Researcher: The target is a putative addiction module antidote protein from Rhizobiaceae. Its site is mostly helical, mixing hydrophobic and acidic side chains.

Target: MAVETKKWDIVEHLNSDERIALFLEAVFEDGDPAVIAAAIGDVARARGMSQVAKDAGLSRENLYRALSEGGNPEFATIVKVVRAIGYDLTIVPHDAAAR

Starting minibinder: SVEPWRRLVNMVVRVLREVRERAGPGDAPNLKKLALILADLKAILLRLEANPNLSGGEMREIHRTVRENLATAREIDQEGYEKLKAAYFEVLAQ

A model of the two together, with the target as the first chain:
């Protein structure tokens, strides 16, 4: 077990459903696709990788690899994992009114 | 009024976008930290919209959270921090 003390890990900050939802909203709003995928992976780790993989119909290894930093998951993978962590993807009109 | 708070949230969105535009492969942790700052400030805005009569203690807690988030933002991007600080001073001035 190699635990590096003091290393920042986002999972420690994903500690309530409200915080997770707002975090994902923030990442999706104007995020780079690679950051979005990694953030979904962070939430999957916070929820439990084995259970998320099972619910998404993916092996745990494939889930980890696809959603790691530098991964480039297929959109079908994103849809499956997002549903497994408890969210649905939807489309809203783009609103140019910045407020 | 919540309008200065909404402008602060909007400034975090702008700063996140600006940092993302300059980001390289090693910057994902910083982008995630900015996303958490945005989440925290949106939670504050929602709380203020739902209950405009928070106690003095609750308001002190909210301001402490903002200052901690500003300190984190400074470690990430000094230019963005200056913009967030300016927007926060508008909150304080109302």
């Amino acid at each position: 077990m190699a635990v590096e003390t003091k290393k920042w890990d986002i999972v420690e900050h994903l500690n309530s459903d409200e915080r997770i939802a707002l975090f994902l909203e923030a990442v999706f709003e104007d995020g780079d696709p690679a950051v979005i995928a990694a953030a979904i992976g962070d939430v999957a780790r916070a929820r439990g990788m084995s259970q998320v993989a099972k619910d998404a119909g993916l092996s745990r290894e494939n889930l980890y690899r696809a959603l790691s930093e530098g991964g480039n998951p297929e959109f079908a993978t994103i849809v499956k994992v997002v549903r497994a962590i408890g969210y649905d993807l939807t489309i809203v009109p783009h609103d140019a009114a910045a407020r | 009024s919540v309008e200065p708070w909404r402008r602060l949230v909007n400034m975090v969105v702008r700063v996140l976008r600006e940092v993302r535009e300059r980001a390289g492969p090693g910057d994902a942790p910083n982008l995630k930290k900015l996303a958490l700052i945005l989440a925290d400030l949106k939670a504050i805005l929602l709380r203020l919209e739902a209950n405009p009569n928070l106690s003095g203690g609750e308001m002190r807690e909210i301001h402490r959270t903002v200052r901690e988030n500003l300190a984190t933002a400074r470690e990430i991007d000094q230019e963005g921090y200056e913009k967030l600080k300016a927007a926060y001073f508008e909150v304080l001035a109302q």

Modeller: All structures and outcomes here are computed from models of the interface, not measured. Each mutant is built on and compared with the best design so far, the template.

Researcher: Does R20D/A39V in the binder tend to improve or spoil binding?

Modeller: It is predicted to spoil it badly. Binder Arg20 originally forms a salt bridge and a backbone hydrogen bond with target Asp30, while binder Ala39 rests against target Leu22 and Phe23. The mutant has no reliable placement; charge repulsion or crowding could be responsible.

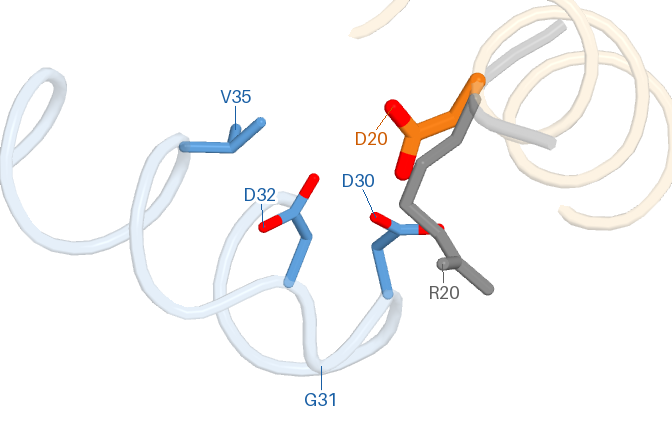
R20D, old side chain gray and new orange, with target Asp30, Gly31, Asp32 and Val35 in blue. These views use one predicted model apiece and draw its polar contacts as dashes; some don't hold up in repeat predictions, and the text doesn't count them.

Researcher: Is R20H/K32H neutral as far as binding goes?

Modeller: No, it's predicted to be very detrimental. Binder Lys32 pairs with target Asp42 and Glu69 in the template. Histidine, shorter and mostly uncharged, probably replaces neither basic residue well, though the mutant's contacts are uncertain.

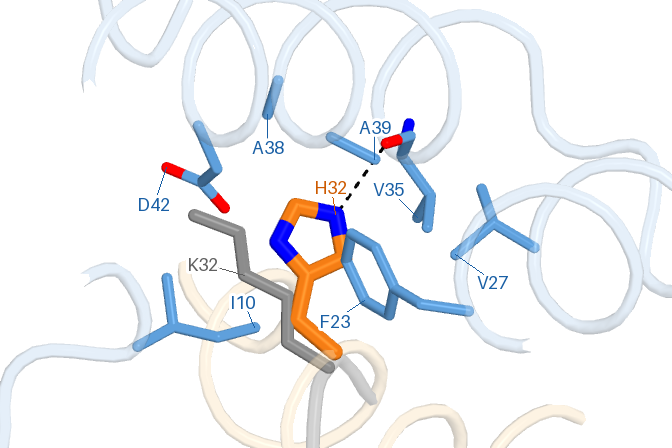
K32H with nearby target residues, including Phe23, Val35 and Asp42.

Researcher: How does K32H alone affect the thermodynamic favourability of binding?

Modeller: It goes down in the prediction. No dependable pose emerges, but the result suggests that this acidic patch prefers lysine's charge and reach.

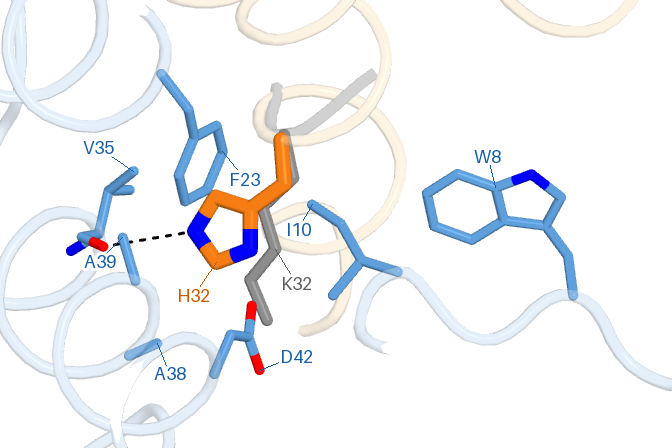
K32H with target residues including Trp8, Phe23 and Asp42.

Researcher: Does L31G/K33L improve or spoil binding?

Modeller: It spoils predicted binding severely. In the template, binder Leu31 touches target Val35, and binder Lys33 lies against target Trp8. Glycine removes a hydrophobic side chain and may loosen the helix, but the pose is unresolved and neither change is isolated.

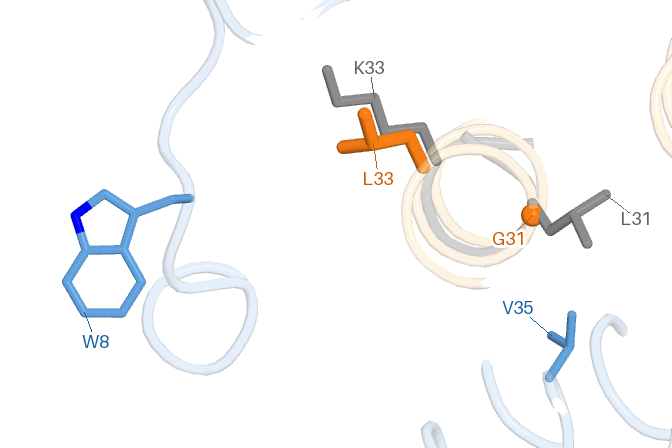
L31G/K33L with target Trp8 and Val35.

Researcher: Is V12A a neutral change?

Modeller: No, it's predicted to be beneficial, and this mutant becomes the template. Neither valine nor alanine at this position in the binder's first helix holds a steady target contact, so contacts don't explain the gain.

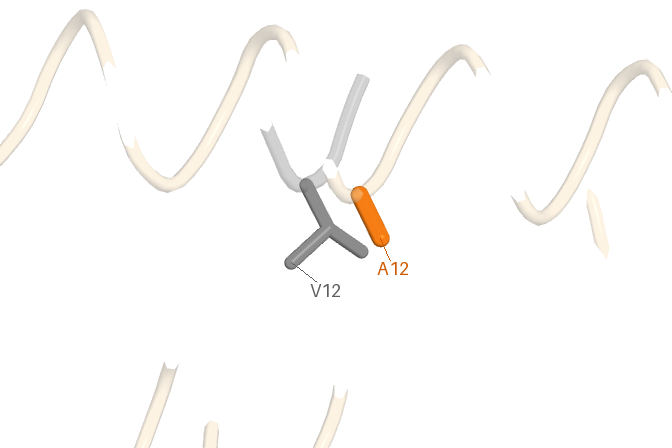
V12A, with no target residue close enough to draw.

Researcher: What happens to the favourability of binding with L36Q/K42H?

Modeller: It is computed to fall sharply. On the template's second helix, Leu36 nestles among target Trp8, His13 and Phe23, while binder Lys42 touches target Leu22 and bridges to Glu25 and Glu29. The mutant cannot be placed confidently; both hydrophobic packing and charge pairing plausibly suffer.

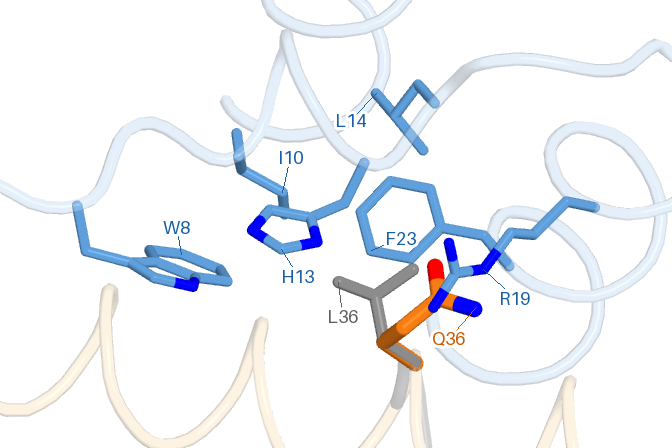
L36Q laid onto the template's pose, with target residues including Trp8, His13 and Phe23.

Researcher: Does F89E tend to help or harm binding?

Modeller: It seems to do neither in the models, so the template keeps Phe89. This position in the binder's fourth helix makes no lasting target contact with either side chain.

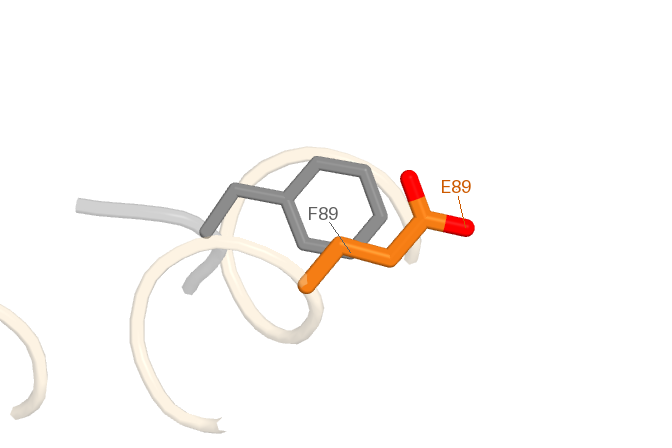
F89E, with no target residue near enough to show.

Researcher: Is A35K/E58K neutral for binding?

Modeller: No, it's expected to be highly detrimental. Binder Ala35 sits against target Phe23, whereas Glu58, in the binder's third helix, has no steady partner on the target. A long, charged residue may fit poorly at position 35, but that is inference from a double change with an uncertain pose.

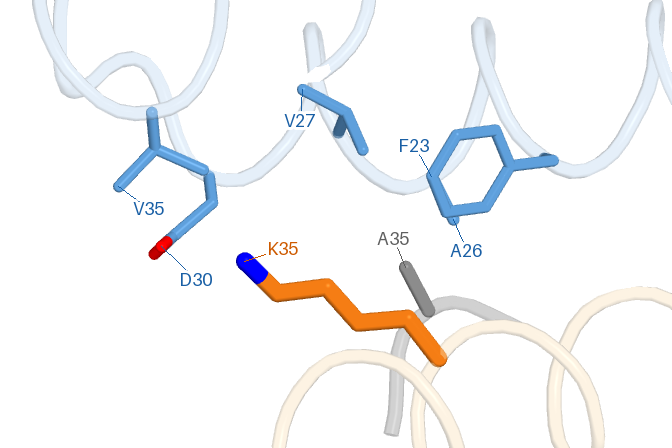
A35K with target residues including Phe23, Ala26 and Val27.

Researcher: How is the favourability of binding affected by K42A?

Modeller: It drops steeply in the prediction, leaving no trustworthy pose. Alanine cannot reproduce lysine's salt bridges to target Glu25 and Glu29, and offers less surface to Leu22, which probably accounts for the loss.

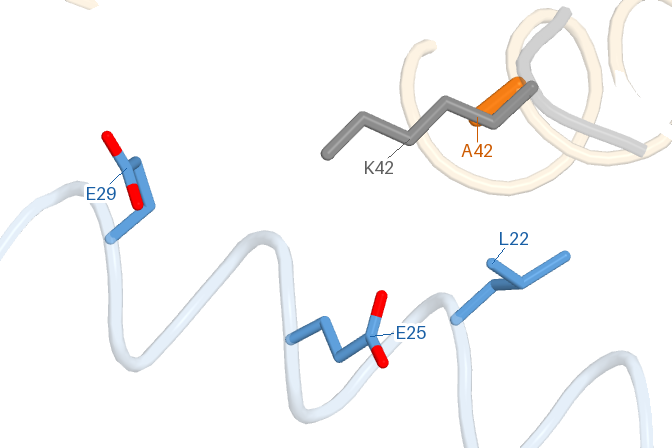
K42A with target Leu22, Glu25 and Glu29.

Researcher: Would R20N/K33L improve or spoil binding?

Modeller: It is predicted to spoil it greatly. Binder Asn20 keeps the hydrogen bond to the backbone of target Asp30, but loses the salt bridge and the packing against Asp30 and Gly31. Binder Leu33 still touches target Trp8. That points toward position 20 without clearing position 33.

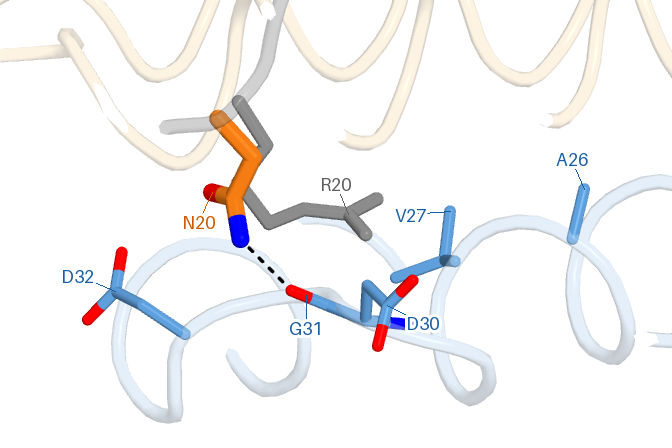
R20N with target residues including Asp30, Gly31 and Asp32.

Researcher: Is R20K a neutral change?

Modeller: No, it's detrimental to modelled binding. Lysine retains the backbone hydrogen bond and the packing against target Asp30 and Gly31, yet the salt bridge disappears. Positive charge alone seems insufficient; arginine's longer, forked side chain may meet the carboxylate better.

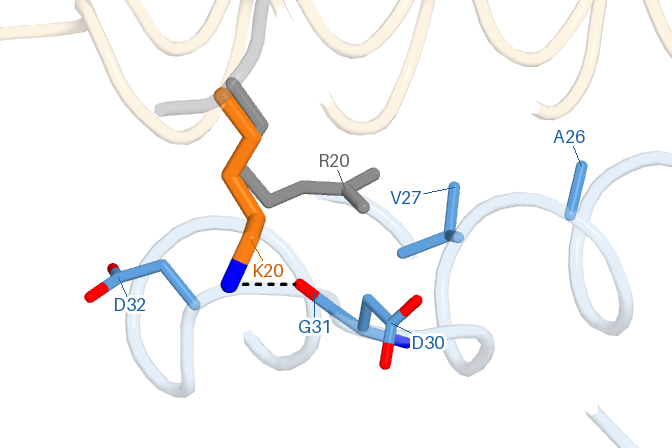
R20K with target residues including Val27, Asp30 and Gly31.

Researcher: How does binding favourability respond to R17A/K32R?

Modeller: It is predicted to go down. Binder Ala17 only grazes target Asp30, where arginine makes a salt bridge. Binder Arg32 preserves lysine's contacts, including the bridge to target Asp42, and adds target Ala38. Binder Lys42 also loses its bridge to target Glu25, so the lost charge pairs may outweigh the added packing.

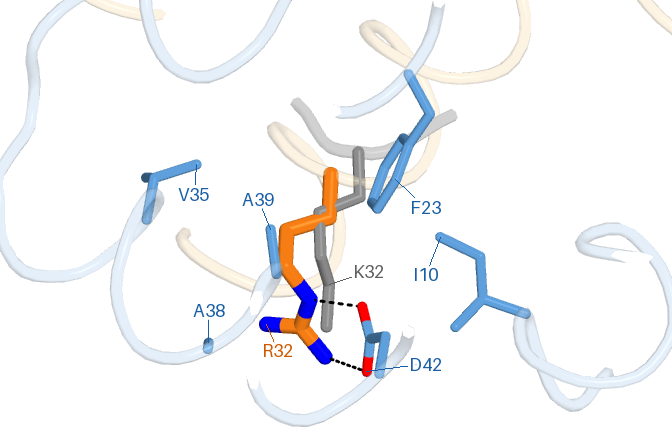
K32R with target residues including Phe23, Ala38 and Asp42.

Researcher: Does A35I tend to improve or spoil binding?

Modeller: It tends to spoil it in the models. Isoleucine keeps target Phe23 and reaches Val27, and contacts appear elsewhere with target Trp8 and Asp32. However, binder Arg20 loses its backbone hydrogen bond, and binder Lys32 and Lys42 leave target Phe23 and Leu22, respectively. The extra bulk may shift how the binder sits.

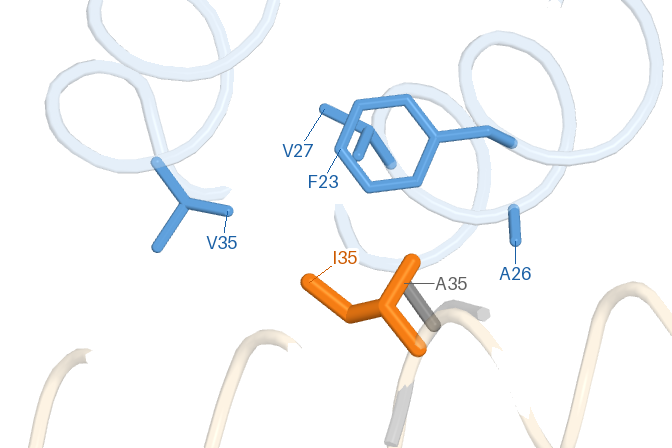
A35I with target Phe23, Ala26, Val27 and Val35.

Researcher: Is L31V/A39F neutral as far as binding goes?

Modeller: No, it's predicted to be strongly detrimental, with no clear bound arrangement. Valine may fall short of target Val35, and phenylalanine may crowd target Leu22 and Phe23 where alanine fits. Their effects cannot be separated.

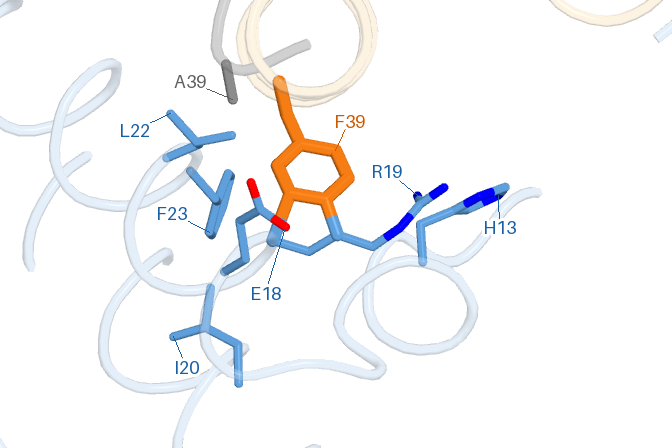
A39F with target residues including Arg19, Leu22 and Phe23.

Researcher: What does L36F do to the favourability of binding?

Modeller: It lowers it greatly in the prediction. Phenylalanine keeps leucine's contacts with target Trp8, His13 and Phe23 and adds Ile10, so the contacts alone don't explain this. Perhaps the rigid ring suits the pocket's shape less well.

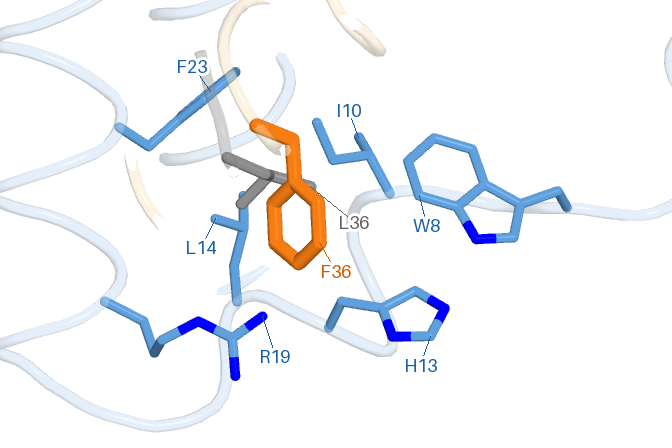
L36F with target residues including Trp8, Ile10, His13 and Phe23.

Researcher: Does R17M/L38P help or harm binding?

Modeller: It is expected to harm it severely, and the pose becomes uncertain. Methionine cannot form arginine's salt bridge with target Asp30. Proline replaces a leucine lying against target Ala26 and could distort the binder's second helix.

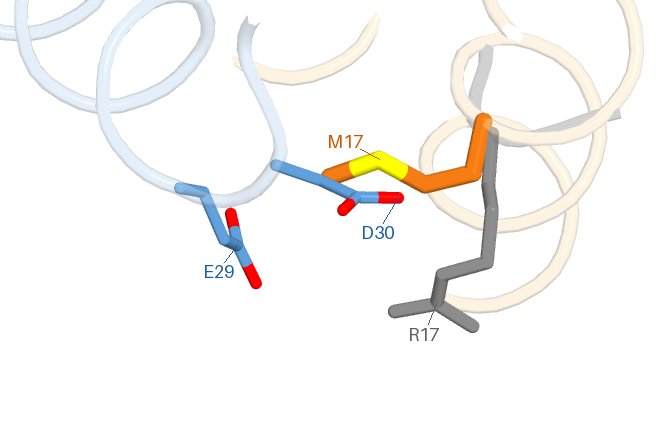
R17M laid onto the template's pose, with target Glu29 and Asp30.

Researcher: Is A28M/L46F neutral for binding?

Modeller: No, it's predicted to be highly beneficial, and both changes join the template. Binder Ala28 only brushes target Val35, whereas methionine lies against Val35, Ala38 and Glu69. Binder Phe46 meets target Leu22, as leucine does. Elsewhere, binder Val13 and Arg20 gain contacts with target Glu29 and Asp32, respectively, while binder Lys32 loses target Phe23. Methionine may fill unused space, but either change could contribute.

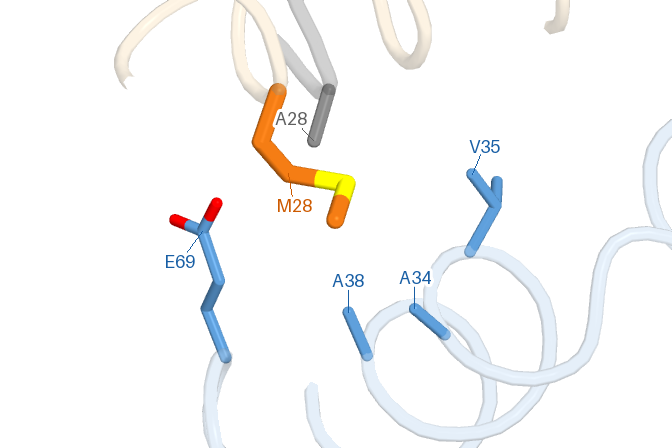
A28M with target Ala34, Val35, Ala38 and Glu69.

Researcher: How is the favourability of binding affected by L16Y?

Modeller: It is computed to go down. Binder Leu16 rests against target Asp30, while tyrosine merely skims Ala26, Val27 and Val35. Binder Val13 also loses target Glu29, suggesting that the larger ring unsettles the first helix's fit.

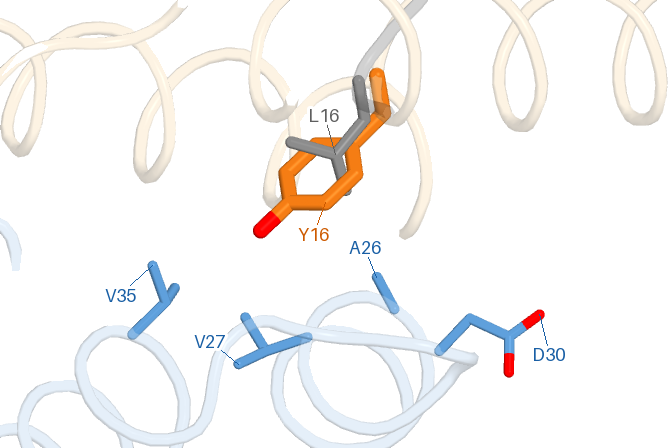
L16Y with target Ala26, Val27, Asp30 and Val35.

Researcher: Which design comes out best overall?

Modeller: The one carrying V12A/A28M/L46F, predicted to bind far better than the start: SVEPWRRLVNMAVRVLREVRERAGPGDMPNLKKLALILADLKAILFRLEANPNLSGGEMREIHRTVRENLATAREIDQEGYEKLKAAYFEVLAQ

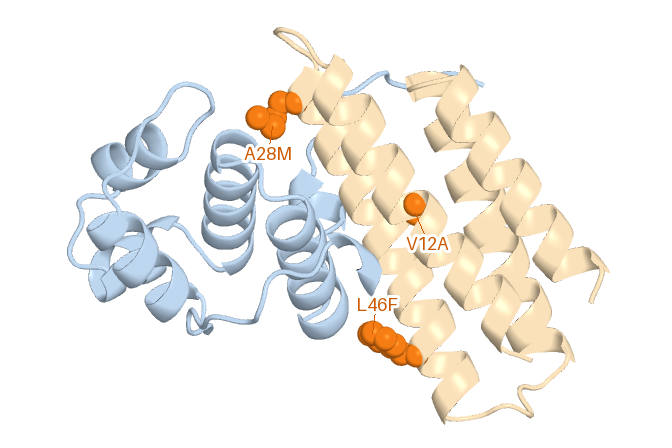
The final complex, target pale blue and binder pale orange, with the side chains changed by V12A/A28M/L46F as orange spheres.

Researcher: What does this target want from a binder?

Modeller: The predictions favour a helix with closely fitted hydrophobic side chains, bordered by positive charges. On the binder, that means leucine at 36 against target Trp8, Ile10, His13 and Phe23, and small alanines at 35 and 39 against target Phe23 and Leu22. Binder Met28 and Phe46 are favoured as a pair at opposite ends of that helix, and Ala12 helps without a steady contact.

Around this core, binder Arg20 pairs with target Asp30, binder Lys32 with target Asp42, and binder Lys42 with target Glu25 and Glu29. Binder Asp40 pairs with target Arg19, though no mutant tests it. Binder Arg17 is less clear, ending up near the like charge of target Arg99.

The predictions argue against shortening or neutralising binder residues 20, 32 and 42, adding bulk at 35, or placing aromatic rings at 16 and 36, even where new contacts appear. Paired changes also suggest avoiding larger residues at 39, and glycine or proline within the main binding helix.